The target is BolA-like protein 3, which helps deliver iron-sulfur clusters in mitochondria; the chain here may be only one domain of it.

Target sequence: TYIFFNVFCNPIELTRNVSTQTEGEVRIAKVLKEKFPLASSLKVVDISGGCGSMYEIHIESKEFKGKRTVQQHQLVNQALQEEIQAMHGLRIFTTIPRN

The site combines a helix carrying T69, V70, H73, Q74 and N77, a strand running from G89 to F93, and nearby I47, M54, I84, M87 and H88, with F4 close to the start of the chain. It is largely greasy, with polar patches on the helix and a positive charge at R91.

The binder is a nanobody, numbered sequentially along the chain shown.

Starting design: EVQLVESGGGLVQPGGSLRLSCAASGRTDNTNAMAWFRQAPGQEREFVAGINLIDGITLYADSVRGRFTNSRDNSKNTLYLQMNSLRAEDTAVYYCAASRFYFIRGAPNPELYDYWGQGTLVTVSS

Predicted structure:
């Protein structure tokens, strides 16, 4: 099916924002902390203007060691199987901590 | 950066077939979804088919469903578009595009794609 998709809801309201996380950001971060308990860094950002349709995820964990980038991203995607049903898309950045 | 190179375009009669290829190179860890778009003269760029590379789910524009098949070679960073039962209205420059996003519900909006090839011309004419 051919689908036209607007990923942003209201960028003007974001210019007035209070520096607080959205409920979606908090929920996704909680799931990722539970699934990756060894993560040394985790950042979840709603990049759709607060609508919860597009997310950017930064996660640093030694659990990614020895895996190719796509495999690391697959682990994140699998951890979020339920949460991604409400999304239109996400960007994933994975890193391995230095010793 | 990512480089996308299309090939396989040409002249074909109505009812014929062509197979397009899109080879991706460079920092391919930024190619999380790929798609084919096309642009006929005087028209805007139109979504044809897309694939989310993490799970392999493909989507098709209604105008090509049942005639075109999107596929990927697992051993290469190459996306294919098999085009069957070609019609005159399929005449266009076909572009390969890639996005840093993994799309869950499809992404026919060209603004969501970060990298573009130069295109390959398909002409369907008797």
């Amino acid at each position: 099916t051919y689908i036209f998709f607007n990923v942003f809801c209201n960028p003007i309201e974001l210019t007035r924002n209070v520096s607080t996380q959205t409920e979606g950001e908090v929920r996704i971060a909680k799931v990722l902390k539970e699934k990756f308990p060894l993560a040394s860094s985790l950042k979840v950002v709603d990049i759709s203007g607060g609508c919860g349709s597009m997310y950017e995820i930064h996660i640093e964990s030694k659990e990614f060691k020895g895996k190719r980038t796509v495999q690391q991203h697959q682990l994140v995607n699998q951890a979020l199987q339920e949460e991604i049903q409400a999304m239109h898309g996400l960007r994933i950045f994975t890193t391995i901590p230095r010793n | 950066e990512v480089q996308l190179v299309e090939s396989g375009g040409g002249l074909v009669q109505p009812g014929g077939s062509l197979r397009l290829s899109c080879a991706a190179s460079g920092r391919t860890d930024n190619t999380n979804a790929m798609a084919w778009f096309r642009q006929a003269p005087g028209q805007e760029r139109e979504f044809v088919a897309g694939i989310n590379l993490i799970d392999g789910i493909t989507l098709y524009a209604d105008s090509v469903r049942g005639r075109f098949t999107n596929s990927r070679d697992n051993s290469k960073n190459t996306l294919y578009l098999q085009m069957n039962s070609l019609r005159a209205e399929d005449t266009a420059v076909y572009y390969c595009a890639a996005s840093r996003f993994y799309f869950i519900r499809g992404a026919p909006n060209p603004e969501l794609y970060d990298y573009w090839g130069q295109g390959t011309l398909v002409t369907v004419s008797s």

Its CDR2 residue I54 packs against the target's H73, Q74 and N77. CDR3 does most of the rest: F101 sits among I47, M54, L90 and R91, Y102 reaches H73 and I92, and I104 covers I84, M87 and H88. Every structure and every outcome below comes from a prediction model; no assay has measured any of this binding.

Problem: The first mutant is R100E+R105W, both in CDR3. Binder R100 lies against the target's R91, like charge facing like, while the side chain of R105 hydrogen-bonds to the backbone of Q85 and M87 and packs on H88. Does this mutant bind the target more tightly than the starting design does?

Solution: No, less tightly, by prediction. The model finds no dependable pose, so there are no new contacts to read. Tryptophan lacks arginine's positive charge and probably cannot replace its hydrogen bonds, though the two substitutions are not separated. The starting design remains the current lead.

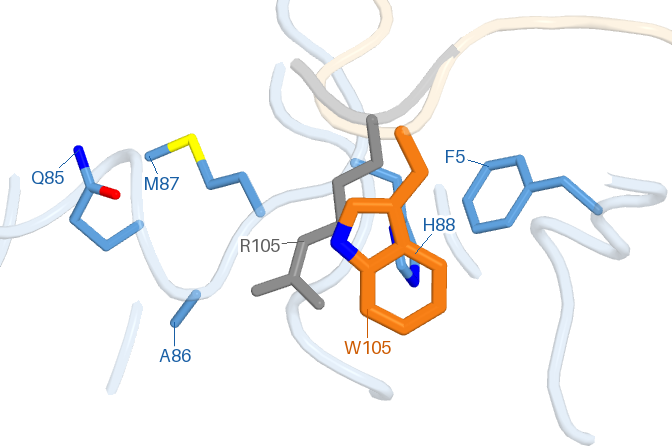
Close-up of R105W, laid onto the earlier design's pose, with target residues F5, Q85, A86, M87 and H88; the old side chain is gray, the new one orange and the target blue. Only one of the repeated predictions is pictured each time, with dashes for its possible hydrogen bonds; the discussion ignores those that don't recur across predictions.

Problem: Now take F103Y+P108I, also in CDR3. F103 only grazes the target's H88 and G89, and P108 packs on F4. Would the binder bind better or worse after these substitutions?

Solution: Worse, apparently, as the model sees it. Again no pose can be trusted, so the contacts cannot say why, or which substitution is to blame. The current lead stays.

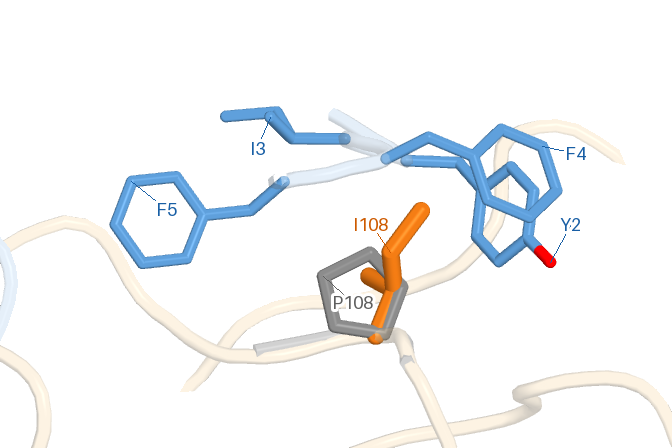
Close-up of P108I, laid onto the earlier design's pose, with target residues Y2, I3, F4 and F5.

Problem: The next mutant is N52S+R105K. N52, in CDR2, has no steady contact with the target; R105 holds the backbone of Q85 and M87 and leans on H88. Explain whether the mutant gains or loses affinity compared with the current lead.

Solution: Neither; predicted affinity is about the same. The pose is too uncertain to list contacts, but lysine keeps arginine's positive charge, which may be why little changes. The current lead is not replaced.

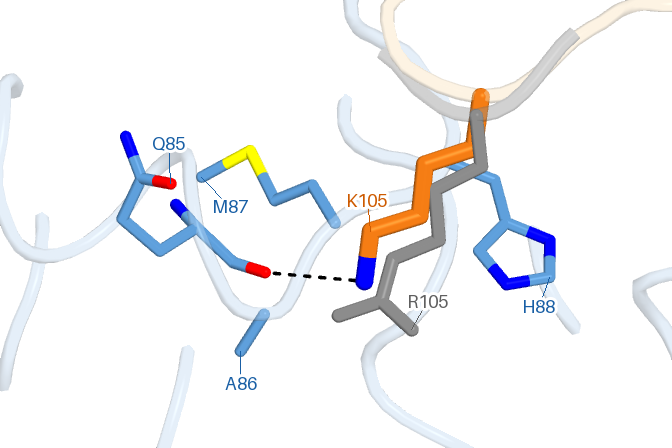
Close-up of R105K, with target residues Q85, A86, M87 and H88.

Problem: Consider Y102K+F103Y. Y102, in CDR3, hydrogen-bonds to the target's H73, packs on H73 and I92, and pairs backbone to backbone with L90. Its neighbor F103 makes only slight contact with H88 and G89. Would the pair tighten or loosen the grip on the target?

Solution: Loosen it, the model predicts. No reliable pose emerges. Lysine swaps an aromatic ring for a flexible charged chain, a likely poor match for I92, but F103Y may share the blame. The current lead stands.

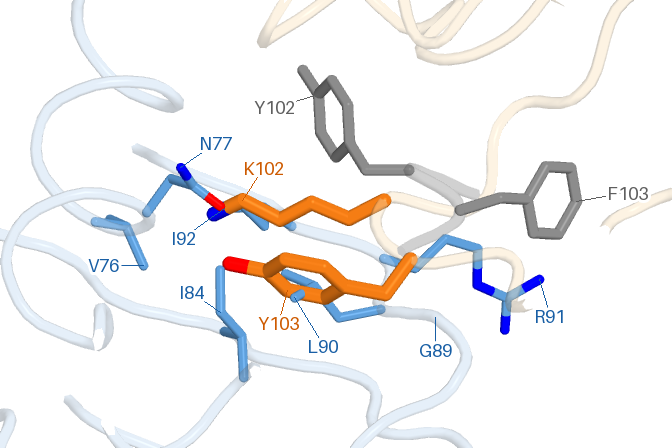
Close-up of Y102K and F103Y, laid onto the earlier design's pose, with target residues V76, N77, I84, G89, L90, R91 and I92.

Problem: This mutant is D29G+F103Y. D29, in CDR1, lightly touches the target's T69, and F103 again lies at the edge of H88 and G89. Does binding get worse or better?

Solution: Worse, most likely, according to the prediction. The pose is unsettled, and with such slight contacts to begin with, nothing at the interface gives a clear reason. The current lead is kept.

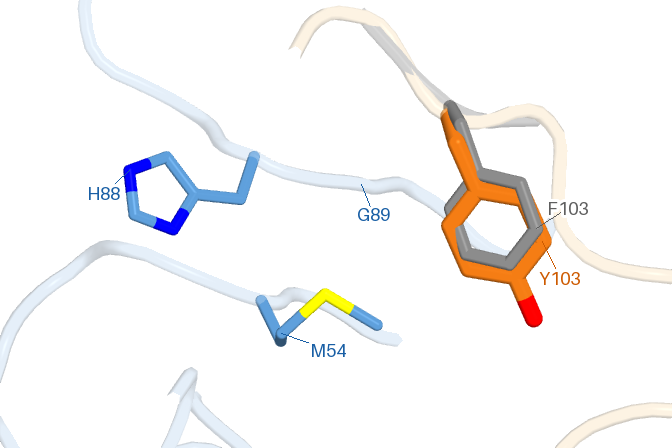
Close-up of F103Y, with target residues M54, H88 and G89.

Problem: Next comes R100V+F101R. R100 rests against the target's R91 despite the matching charge; F101 fills a space between I47, M54, L90 and R91. Does the mutant bind more tightly than the current lead?

Solution: No, less tightly, in the model's estimate. It offers no firm pose. Arginine at 101 puts a positive charge where a greasy ring sat, close to target R91, and that probably hurts; the part played by R100V is unknown. The current lead is unchanged.

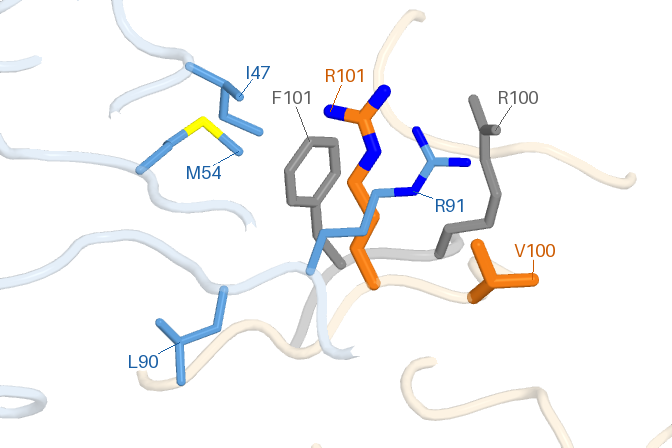
Close-up of F101R and R100V, with target residues I47, M54, L90 and R91.

Problem: Try A33S+R105K. A33, in CDR1, has no steady contact with the target. R105 has the hydrogen bonds to the backbone of Q85 and M87 and the packing on H88 already described. Would the binder bind better or worse?

Solution: Better, by prediction, and this mutant becomes the current lead. K105 keeps its hydrogen bond to the backbone of Q85 and its packing on H88, but loses the bond to M87. S33 still touches nothing steadily, and R100 no longer sits close to R91. Easing that repulsion may help, though the contacts do not settle which substitution matters.

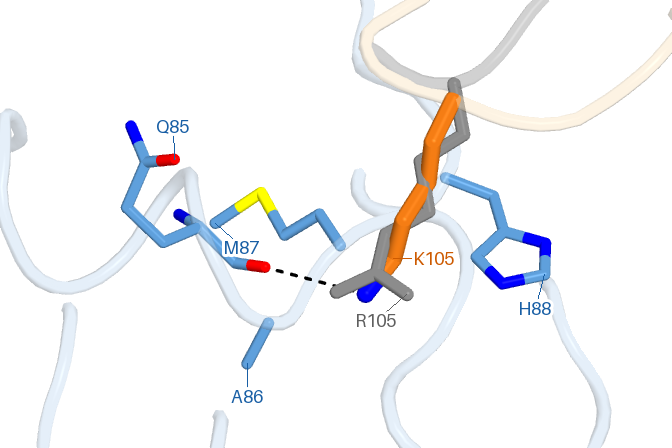
Close-up of R105K, with target residues Q85, A86, M87 and H88.

Problem: From this new lead, make I54L+E111Q. I54, in CDR2, packs on the target's H73, Q74 and N77, and its backbone hydrogen-bonds to Q74. E111, in CDR3, has no steady contact. Does the mutant gain or lose affinity?

Solution: It gains affinity, and by a wide margin, in the prediction, so it becomes the current lead. L54 packs on the same three residues, without the backbone bond, and Q111 stays clear of the target. The contacts do not explain so large a gain. Leucine is as greasy as isoleucine, so the character of the patch is at least preserved.

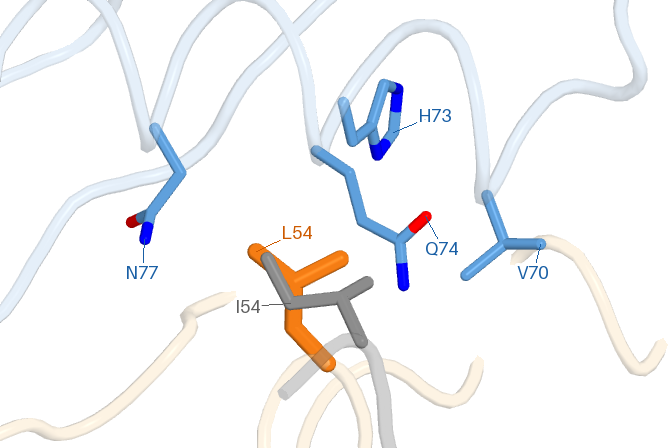
Close-up of I54L, with target residues V70, H73, Q74 and N77.

Problem: The mutant F101K+P108G changes two CDR3 positions. F101 packs on the target's I47, M54, L90 and R91; P108 now packs on F5. Would these substitutions tighten or loosen the grip?

Solution: Loosen it, and severely, the model expects. The pose cannot be relied on. Lysine brings positive charge toward R91 and gives up the aromatic ring, a likely cause, although P108G also removes bulk beside F5. The current lead holds.

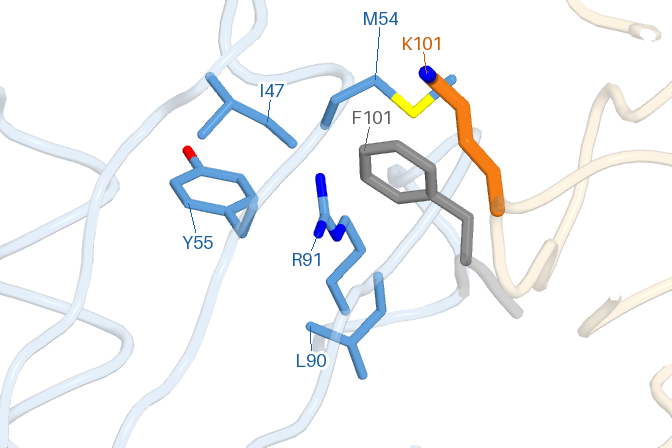
Close-up of F101K, with target residues I47, M54, Y55, L90 and R91.

Problem: Consider Y102F+G106V. Y102 hydrogen-bonds to the target's H73, packs on H73 and I92, and pairs with the backbone of L90. G106, also in CDR3, just brushes F5. Does binding get worse or better?

Solution: Much worse, most likely, by prediction. F102 keeps the backbone pairing and packs on N77, L90 and I92, but lacks the hydroxyl and the bond to H73. V106 packs on F5 and H88, while K105 loses its hold on Q85 and H88. Either substitution could be responsible. The current lead remains.

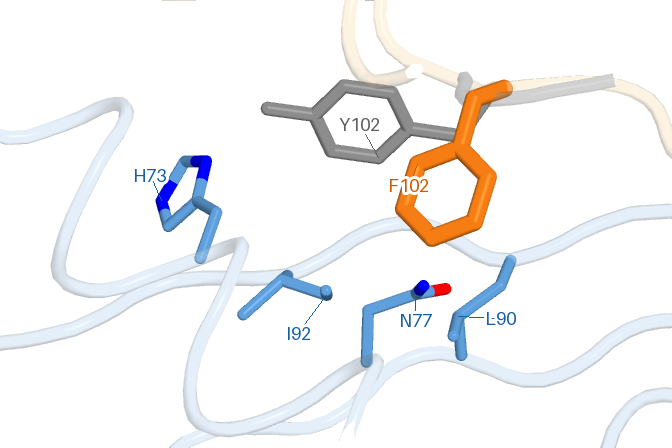
Close-up of Y102F, with target residues H73, N77, L90 and I92.

Problem: Now L54P+Y102D. L54 packs on the target's H73, Q74 and N77, and Y102 makes the contacts with H73, I92 and L90 just described. Does this mutant bind more tightly than the current lead?

Solution: No, far less tightly, in the model's view, and no convincing pose appears. Aspartate is small and charged where a large aromatic ring was packing, which probably costs contact; L54P cannot be judged apart from it. The current lead stays in place.

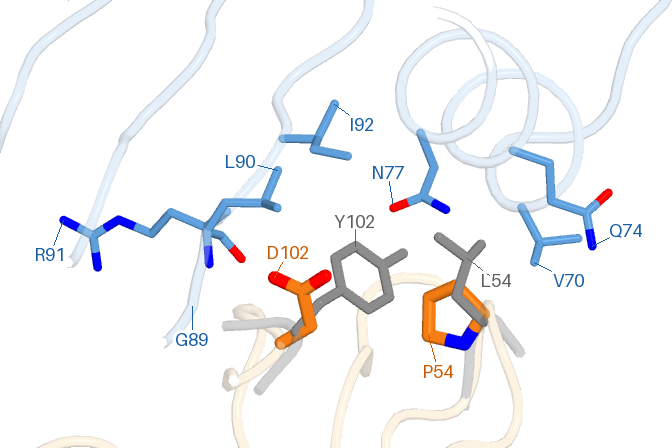
Close-up of Y102D and L54P, laid onto the earlier design's pose, with target residues V70, Q74, N77, G89, L90, R91 and I92.

Problem: The mutant F101P+L112K touches CDR3 twice. F101 packs among I47, M54, L90 and R91 of the target, and L112 packs on F5 and V7. Would the binder bind better or worse?

Solution: Far worse, the prediction says, again without a trustworthy pose. Proline lacks the aromatic ring, and lysine puts a charge beside greasy F5 and V7; either or both may be at fault. The current lead carries on.

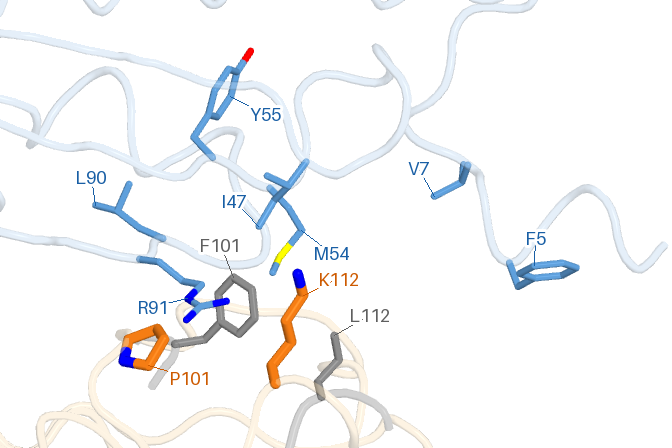
Close-up of F101P and L112K, with target residues F5, V7, I47, M54, Y55, L90 and R91.

Problem: Take R100E+P108D. R100 again lies near the target's R91 with the same charge, and P108 packs on F5. Does the mutant gain or lose affinity?

Solution: It gains affinity, by prediction, and becomes the current lead. E100 forms a salt bridge with R91 and packs on R91 and F93, while D108 has no steady contact. The pose shifts: D29 packs on T69, N32 hydrogen-bonds to H73, and Y102 trades H73 and I92 for N77. Opposite charges at R91 are a plausible reason, but P108D is not ruled out.

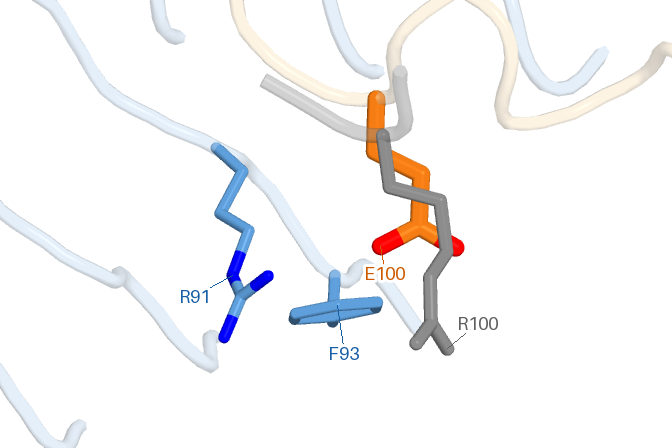
Close-up of R100E, with target residues R91 and F93.

Problem: From the new lead comes D55S+Y102W. D55, in CDR2, barely reaches the target's N77. Y102 packs on N77, I84 and L90 and pairs with the backbone of L90. Would the pair tighten or loosen the grip?

Solution: Loosen it, in the model's prediction. W102 packs on V70, H73 and I92, hydrogen-bonds to H73 and keeps the backbone pairing, while S55 touches nothing steadily. The pose moves, however, and the contacts of D29 with T69, N32 with H73, and L54 with H73 are lost. Those losses may outweigh the gains. The current lead is retained.

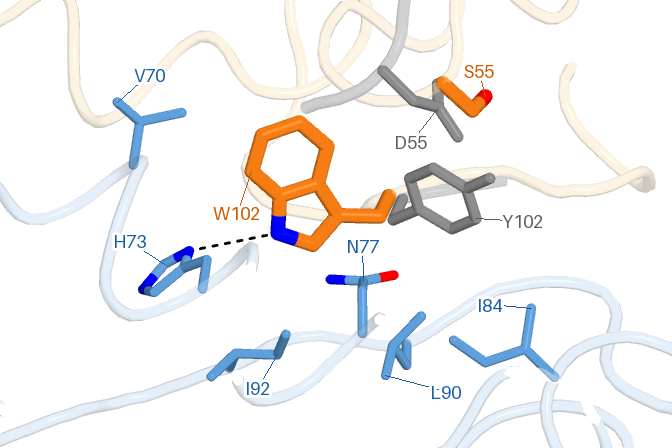
Close-up of Y102W and D55S, with target residues V70, H73, N77, I84, L90 and I92.

Problem: Next is F101L+G106S. F101 still packs on the target's I47, M54, L90 and R91; G106 has no steady contact. Does binding get worse or better?

Solution: Much worse, most likely, by prediction. L101 is smaller and packs only on M54 and R91, a probable part of the loss. S106 gains a hydrogen bond to H88, and Y102 regains H73 and I92, but the pose shifts and D29, N32 and E100 lose T69, H73 and packing on R91 respectively. The current lead survives.

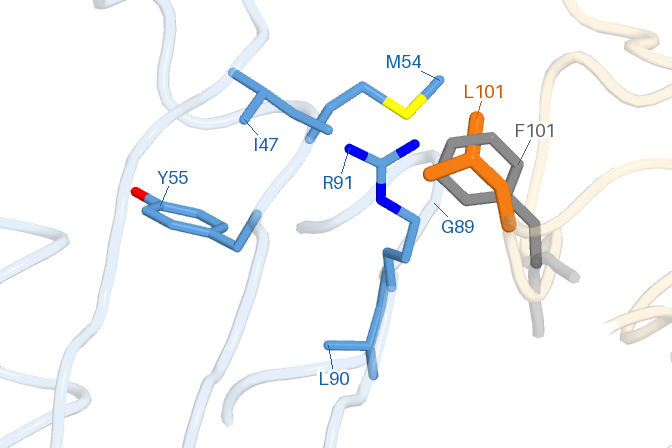
Close-up of F101L, with target residues I47, M54, Y55, G89, L90 and R91.

Problem: Consider L54H+G106L. L54 packs on the target's H73, Q74 and N77, with a backbone hydrogen bond to Q74; G106 again has no steady contact. Does the mutant bind more tightly than the current lead?

Solution: No, far less tightly, the model predicts. H54 packs only on Q74 and N77, and the backbone bond goes. L106 gains a backbone hydrogen bond to H88 and Y102 returns to H73 and I92, yet N32 lets go of H73. Histidine is more polar than leucine and probably packs less well, though G106L may also contribute. The current lead stays.

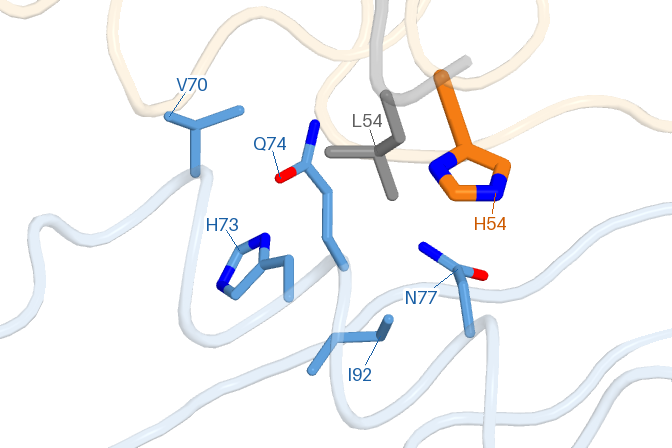
Close-up of L54H, with target residues V70, H73, Q74, N77 and I92.

Problem: Take E100Y+L112F, both in CDR3. E100 packs on the target's R91 and F93 and has a salt bridge with R91; L112 only skims M54. Would the binder bind better or worse?

Solution: Neither; the prediction is about the same. Y100 packs on R91 but gives up the salt bridge and F93, while F112 packs on V7 and M54. The added aromatic contact may offset the lost charge pairing. The current lead is not replaced.

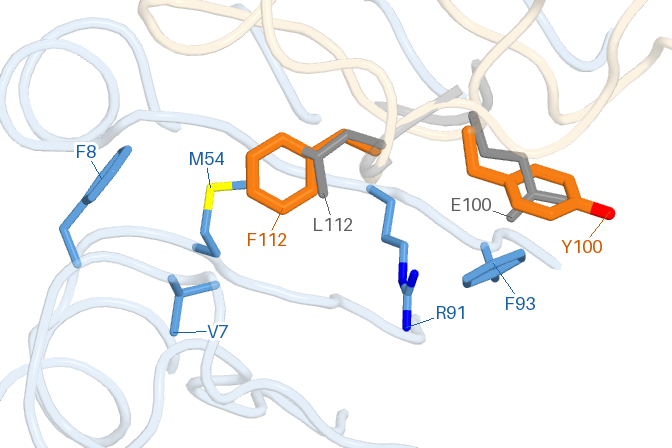
Close-up of L112F and E100Y, with target residues V7, F8, M54, R91 and F93.

The overall best is therefore the starting design with A33S+I54L+R100E+R105K+P108D+E111Q, predicted to bind far better than the start.

Final design: EVQLVESGGGLVQPGGSLRLSCAASGRTDNTNSMAWFRQAPGQEREFVAGINLLDGITLYADSVRGRFTNSRDNSKNTLYLQMNSLRAEDTAVYYCAASEFYFIKGADNPQLYDYWGQGTLVTVSS

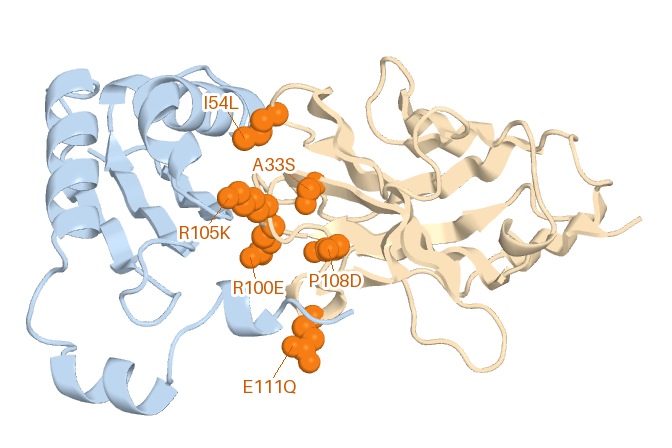
The whole final complex, target pale blue and binder pale orange, with side chains that differ from the start as orange spheres.

What does this target want from a binder? The predictions favor a large aromatic at 101, set among the target's I47, M54, L90 and R91: arginine, lysine, proline and leucine all fare worse there, though always alongside another substitution. They favor tyrosine at 102, since lysine, phenylalanine, aspartate and tryptophan all lose ground, again in company. At 54, a greasy side chain suits H73, Q74 and N77; leucine is in the best design, while proline and histidine appear in much weaker mutants. I104, never varied, covers I84, M87 and H88 in the final interface.

Near R91, glutamate at 100 is favored in the final setting, but tyrosine does about as well there, so the salt bridge looks helpful rather than essential. Lysine at 105 is tolerated or better, whereas tryptophan appears only in a weaker mutant. Avoid adding positive charge at 101, and be wary of F103Y and of any side chain at G106, because every mutant carrying one is predicted to be worse, even if none isolates the cause.